Biochemist: The target is D,D-heptose 1,7-bisphosphate phosphatase, a bacterial enzyme. Its sequence is: MRLAVFLDRDGVINRAVVRDGKPYPPANLAAMEILPGVPDALAALHDAGFMLIVVTNQPDVARGTTPMAVVKEINNHLAACLPIDEFRTCYHDNGDACDCRKPLPGALLSAARQHGIDLGQSYMVGDRWRDIEAGQRAGCKTLFIDYGYAEKQPESVNFRAQSLAEAAHIILGEMK

The starting design is a minibinder of 74 residues: NPLTPLEQLQRELKEAKRQFWERARRKDRNAVRKAARGGGRSSPADEAENRRLDVEMPPLYARIMELMARIAAQ

Modelled complex:
């Protein structure tokens, strides 16, 4: 069985655009910034043997406010620049029948079936309540990067951190 | 054991990514040091390293994107 770290994209890997206390994706690749410490954090997790799988909701595509090509361009750039094994992007909105949009666990469960991942020894790292709930429903350990957003807060988490760098340190400390 | 054409491309991509990631990590460490100093000027050594990385990284990135496209076409 393989181990994975499932990662939200915006606010975890790249900087989110925060408006009125709520996070949004960068408008395009030119506006995208990889957060400081992320390259080292992902490298350390990769070298420790974790599969690194980005799980991101991008409903602005369904809403018509962001072209799918822009989302793909950002993801392809991150795939080139960082040791990420896989992207699982849900383009759906609330009205669409799907199992991939967090807080549903479908993207995590599907990855686990495809790759033989031990979800109970794997992690979900996110900055929003939907990430934590998706991880909990999938049976992962959960790690919440708490930016204090003006939205629903997760009811419980296994760990809290202020960055992916701190999150990686916690995860690697548990492997001892 | 001879590699298939796809396996050869995957091996080349892995090496190109390794070279790029090593350099990206060094550039990131320089940015972290600058932020820790309140966002002032980088040290002369970090500035010199960033200039070298700015020369070395674009061709590696272009190679990675080319390899990814060729693999996707398989």
């Amino acid at each position: 069985m393989r181990l994975a770290v499932f990662l939200d994209r915006d606010g975890v890997i790249n900087r989110a655009v925060v408006r009125d206390g709520k996070p949004y994706p960068p408008a395009n690749l030119a506006a995208m910034e990889i957060l400081p410490g992320v390259p080292d954090a992902l490298a350390a997790l990769h070298d420790a043997g974790f599969m690194l799988i980005v799980v991101t909701n991008q409903p602005d595509v369904a809403r018509g406010t962001t072209p799918m090509a822009v989302v793909k361009e950002i993801n392809n750039h991150l795939a080139a620049c960082l040791p990420i094994d896989e992207f699982r992007t849900c383009y759906h909105d609330n009205g669409d029948a799907c199992d991939c949009r967090k807080p549903l666990p479908g993207a995590l469960l599907s990855a686990a079936r495809q790759h033989g991942i031990d979800l109970g020894q794997s992690y979900m790292v996110g900055d929003r309540w939907r990430d934590i709930e998706a991880g909990q429903r999938a049976g992962c350990k959960t790690l919440f990067i708490d930016y204090g957003y003006a939205e629903k807060q997760p009811e419980s988490v296994n760990f809290r951190a202020q960055s992916l760098a701190e999150a990686a340190h916690i995860i690697l400390g548990e492997m001892k | 054991n001879p590699l298939t054409p796809l396996e050869q491309l995957q091996r080349e991509l892995k090496e190109a990514k390794r070279q790029f990631w090593e350099r990206a990590r060094r550039k990131d460490r320089n940015a972290v040091r600058k932020a820790a100093r309140g966002g002032g000027r980088s040290s002369p050594a970090d500035e010199a390293e960033n200039r070298r990385l700015d020369v070395e990284m674009p061709p590696l990135y272009a190679r990675i994107m080319e390899l990814m496209a060729r693999i996707a076409a398989q």

Where does it sit on the target?

Structural biologist: Its two helices cover a patch of helix and loop, around target residues Pro36 to Ala43 and Asn76 to Ile84. The patch offers small nonpolar side chains, exposed backbone and the acidic Asp40. All structures and binding outcomes here are computed predictions, not assay results.

Biochemist: What does V32I do to the binder?

Structural biologist: Val32, in the first helix, rests on the target's Pro36. Isoleucine is predicted to stabilize the complex greatly, and this design becomes the template for further edits. Ile32 meets the same proline, and its extra methyl group probably covers the ring better.

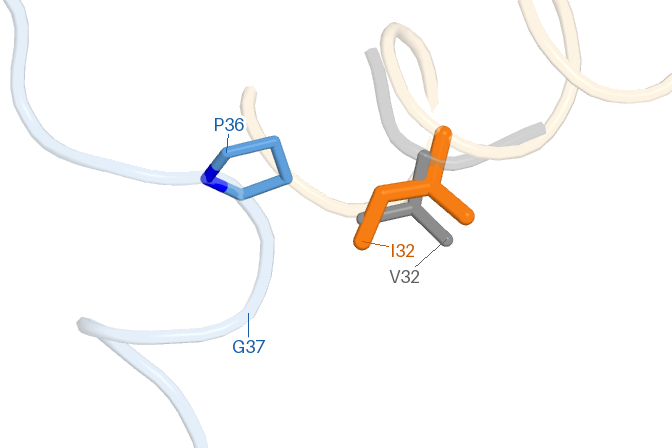
V32I is shown near Pro36 and Gly37, with the old side chain gray, the new one orange and target residues blue. Each close-up shows one of several predicted models, with close polar atoms joined by dashes; the text counts only contacts that most of the models share.

Biochemist: What about K17R?

Structural biologist: Lys17, in the first helix, hydrogen-bonds to the backbone of the target's Ala79. Predicted affinity decreases, so lysine stays. Arg17 keeps that bond and also reaches the target backbone at Leu82 and Ile84, but the binder's Trp21 loses contact with target Ala80 and Cys81. The bulkier charged group may unsettle its neighbor.

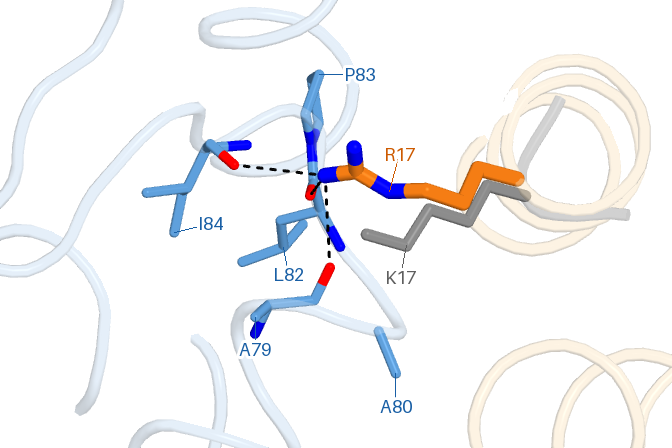
K17R is shown with target residues Ala79, Ala80, Leu82, Pro83 and Ile84.

Biochemist: And E15V?

Structural biologist: Glu15, also in the first helix, has no lasting contact with the target. The prediction is essentially unchanged, and the template stands. Valine makes no steady contact either, which probably explains the indifference.

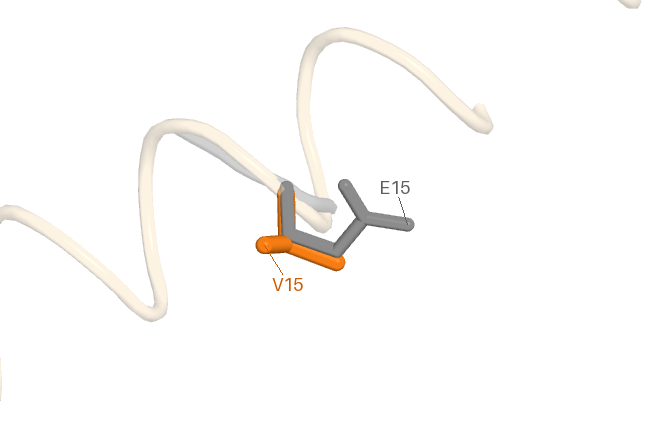
E15V is shown with no target residue near enough to draw.

Biochemist: How does I64M fare?

Structural biologist: Ile64, in the second helix, lies against the target's Ala80. The design comes out far behind in the prediction and is set aside. It has no reliable placement on the target, perhaps because the longer methionine lacks room.

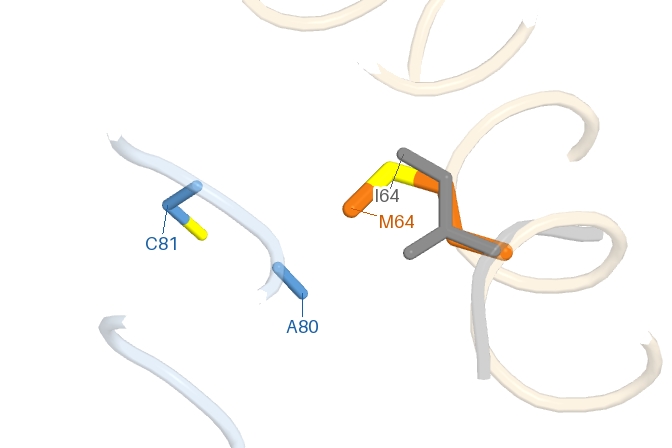
I64M is laid onto the earlier design's pose beside target Ala80 and Cys81.

Biochemist: What happens next door, with M65A?

Structural biologist: Met65 only grazes the target's Asn76 and Ala80. Alanine is predicted to destabilize the complex severely, so methionine stays. No dependable bound arrangement emerges, and such light contacts don't explain so large a loss.

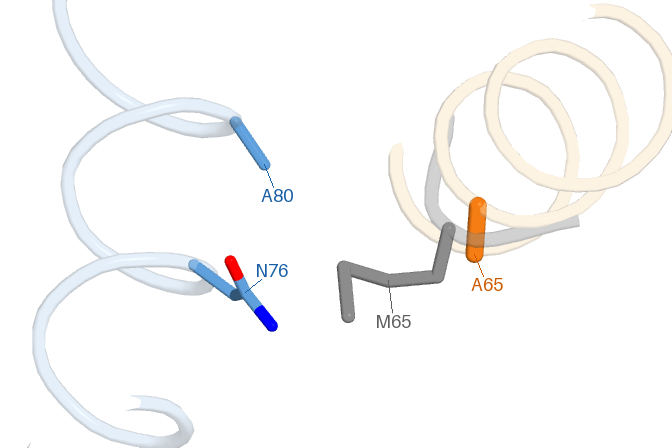
M65A is shown with target Asn76 and Ala80.

Biochemist: Back in the first helix, what does D28G do?

Structural biologist: Asp28 touches the target's Pro36 and Pro39 and hydrogen-bonds to the Gly37 backbone, close to the like-charged Asp40. Predicted affinity decreases sharply, and the edit is dropped. The binder can't be placed with confidence. Glycine removes the side chain that meets this loop and may also loosen the helix.

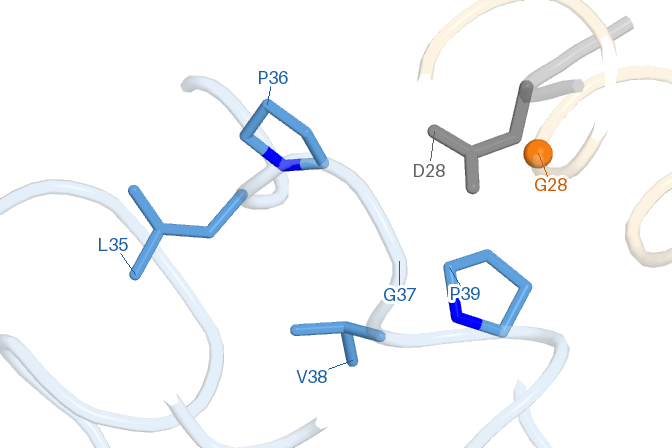
D28G is shown with target residues Leu35 through Pro39.

Biochemist: And D28N?

Structural biologist: This swaps the same aspartate, beside the target's Gly37, for a neutral amide of similar size. It too comes out far behind in the prediction, so Asp28 remains. Asn28 keeps the proline contacts and a bond to Gly37, so the contacts don't explain the drop. Possibly a carboxylate is a better partner for the loop's backbone NH groups.

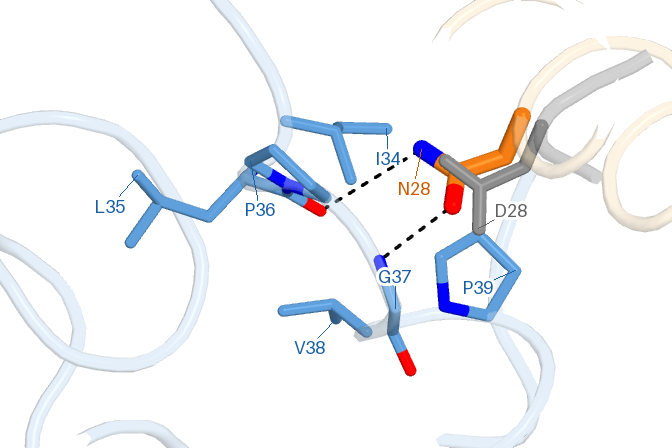
D28N is shown with target residues Ile34 through Pro39.

Biochemist: What about Y61L?

Structural biologist: Tyr61, in the second helix, hydrogen-bonds to the target's His77 and lies across it, Ala80 and Cys81. Leucine is predicted to destabilize the complex and isn't kept. It only brushes those residues, presumably because it lacks the ring's reach, and it has no hydroxyl for the bond.

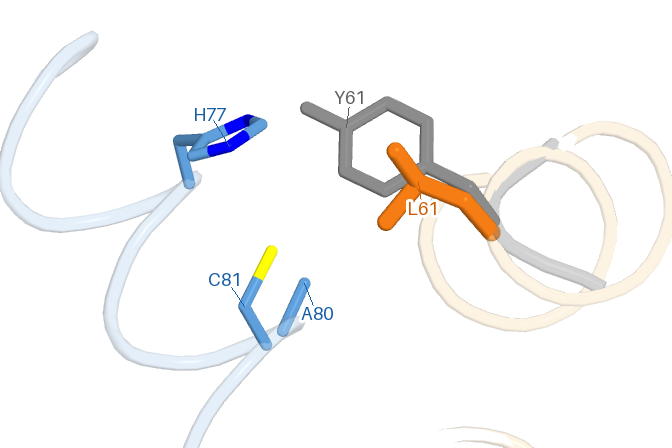
Y61L is shown with target His77, Ala80 and Cys81.

Biochemist: How does M68E compare with the template?

Structural biologist: Met68, further along that helix, rests on the target's Asn76 and Ala80. Predicted affinity decreases steeply, so the template is unchanged. There is no trustworthy pose, but burying a charge against alanine would likely be costly.

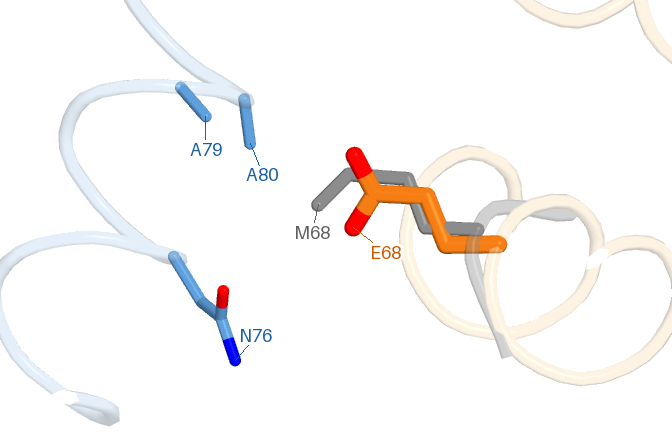
M68E is laid onto the earlier design's pose near target Asn76, Ala79 and Ala80.

Biochemist: And K17T?

Structural biologist: This replaces the lysine that bonds to the target's Ala79 backbone. The design falls far behind in the prediction, and Lys17 stays. Its placement is uncertain. Threonine is probably too short to reach that backbone, and it suits a helix less well.

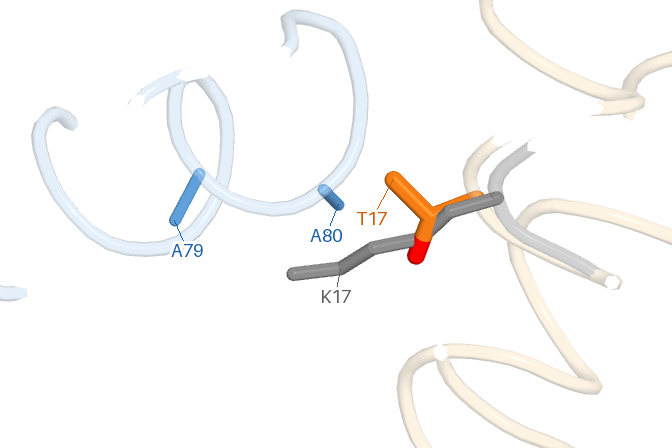
K17T is laid onto the earlier design's pose near target Ala79 and Ala80.

Biochemist: What does I64A do?

Structural biologist: It trims the isoleucine lying against the target's Ala80. Predicted affinity increases, and this becomes the template. Ala64 still touches Ala80, while the binder's Lys17 adds a bond to the target's Ile84 backbone and its Trp21 trades target Ala80 and Cys81 for His46. A smaller side chain may let the helices settle more comfortably, which would fit the methionine result.

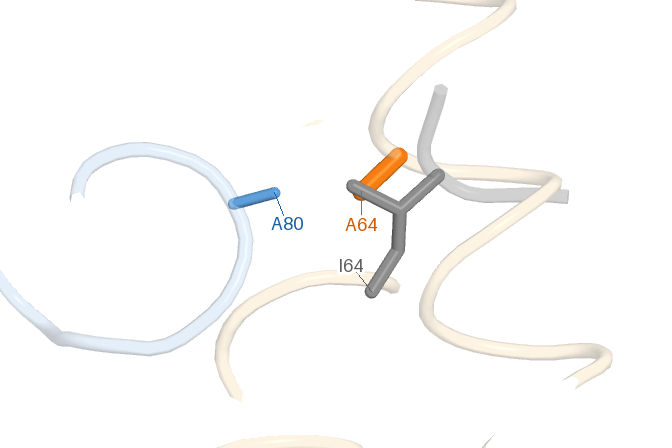
I64A is shown with target Ala80.

Biochemist: What about A24L?

Structural biologist: Ala24, in the first helix, scarcely reaches the target's Pro39 and Cys81. Leucine comes out ahead in the prediction and joins the template. It sits against both residues, and the binder's Arg25 regains a contact with Pro39. Leucine likely fills a nonpolar gap between the two stretches of the site.

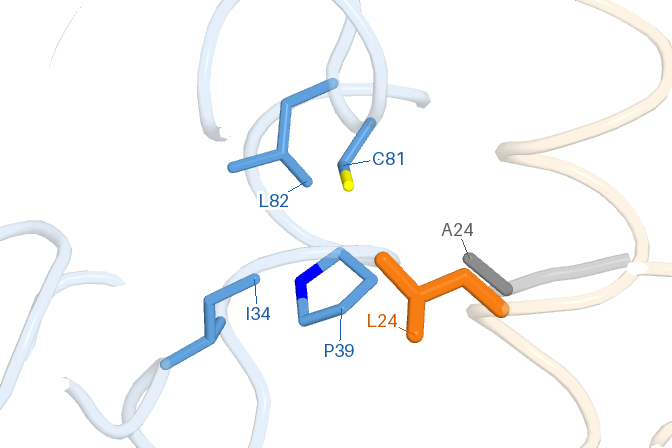
A24L is shown with target Ile34, Pro39, Cys81 and Leu82.

Biochemist: And R25Y, beside it?

Structural biologist: Arg25 lies along the target's Pro39, Asp40 and Ala43, forming a salt bridge with Asp40. Tyrosine is predicted to destabilize the complex greatly, so arginine stays. No convincing pose is found, and losing the charge pair is a plausible cause.

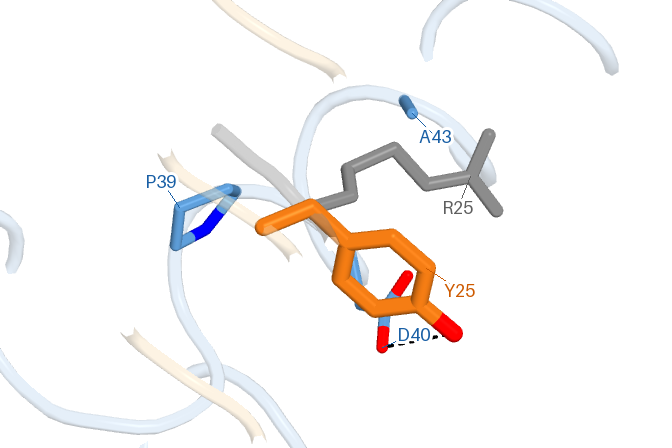
R25Y is shown with target Pro39, Asp40 and Ala43.

Biochemist: How does F20V fare?

Structural biologist: Phe20, in the first helix, touches the target's Cys81. The design comes out about level in the prediction, and the template keeps phenylalanine. Valine still reaches Cys81, suggesting that a smaller nonpolar group suffices.

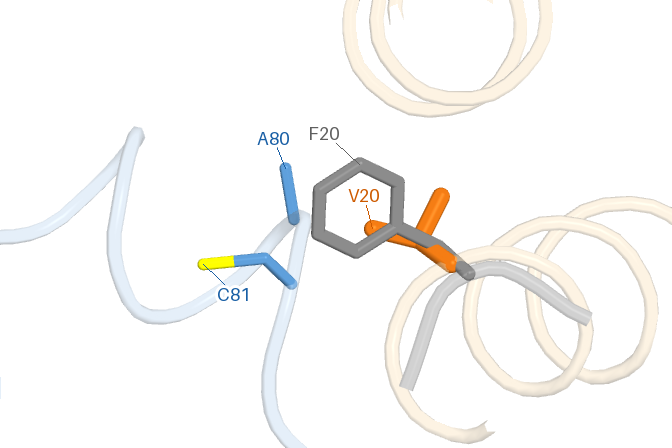
F20V is shown with target Ala80 and Cys81.

Biochemist: What happens with A64F?

Structural biologist: Ala64 sits against the target's Ala80. With phenylalanine, predicted affinity decreases drastically, so alanine is retained. The binder has no reliable placement. Together with the other variants here, this suggests a space too tight for a ring.

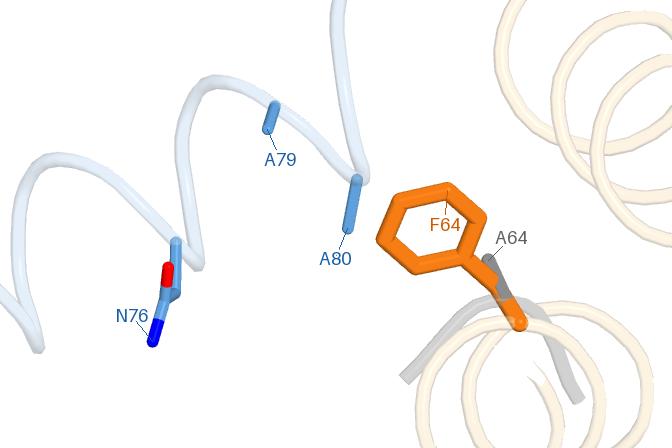
A64F is shown with target Asn76, Ala79 and Ala80.

Biochemist: And W21Y?

Structural biologist: Trp21, in the first helix, covers the target's His46, Leu82 and Pro83. Predicted affinity is about the same, and tryptophan stays. Tyrosine keeps Leu82 and Pro83 and touches Ala43 instead of His46, so either aromatic group seems to serve.

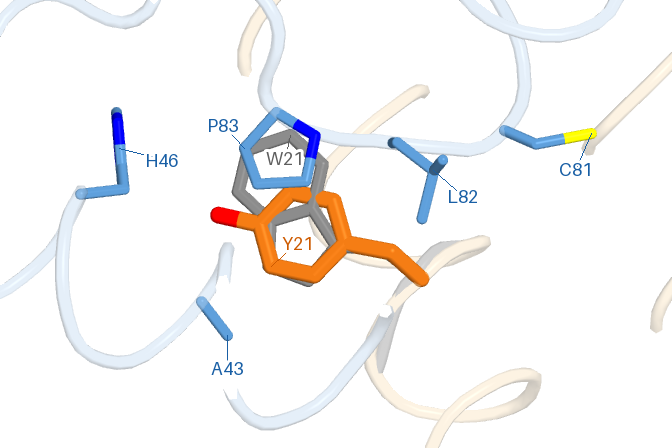
W21Y is shown with target Ala43, His46, Cys81, Leu82 and Pro83.

Biochemist: Which design is best overall?

Structural biologist: The one carrying V32I, I64A and A24L, which comes out far ahead of the start in the prediction and has a confidently modelled interface. Its sequence is: NPLTPLEQLQRELKEAKRQFWERLRRKDRNAIRKAARGGGRSSPADEAENRRLDVEMPPLYARAMELMARIAAQ

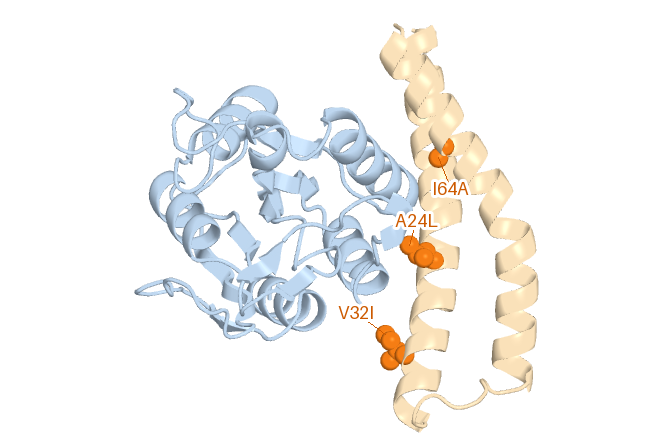
The final complex is shown with the target pale blue, the binder pale orange and the side chains that differ from the start as orange spheres.

Biochemist: So what does this target want from a binder?

Structural biologist: The predictions favor nonpolar side chains sized to their places: Ile32 on the target's Pro36, Leu24 between its Pro39 and Cys81, and a small Ala64 against its Ala80, with Met65 and Met68 alongside. They also favor particular polar partners: Lys17 and Asp28 for exposed target backbone, Arg25 for the target's Asp40, and Tyr61 for its His77. The binder's Arg29 also pairs with Asp40, though no edit tests it.

In the binder, positions 15 and 20 tolerate valine, and 21 tolerates tyrosine. The predictions argue against bulk at 64, a negative charge at 68, tyrosine at 25, and shorter side chains at 17, 28, 61 or 65. They disfavor even the conservative K17R and D28N, although both keep hydrogen bonds to the target backbone.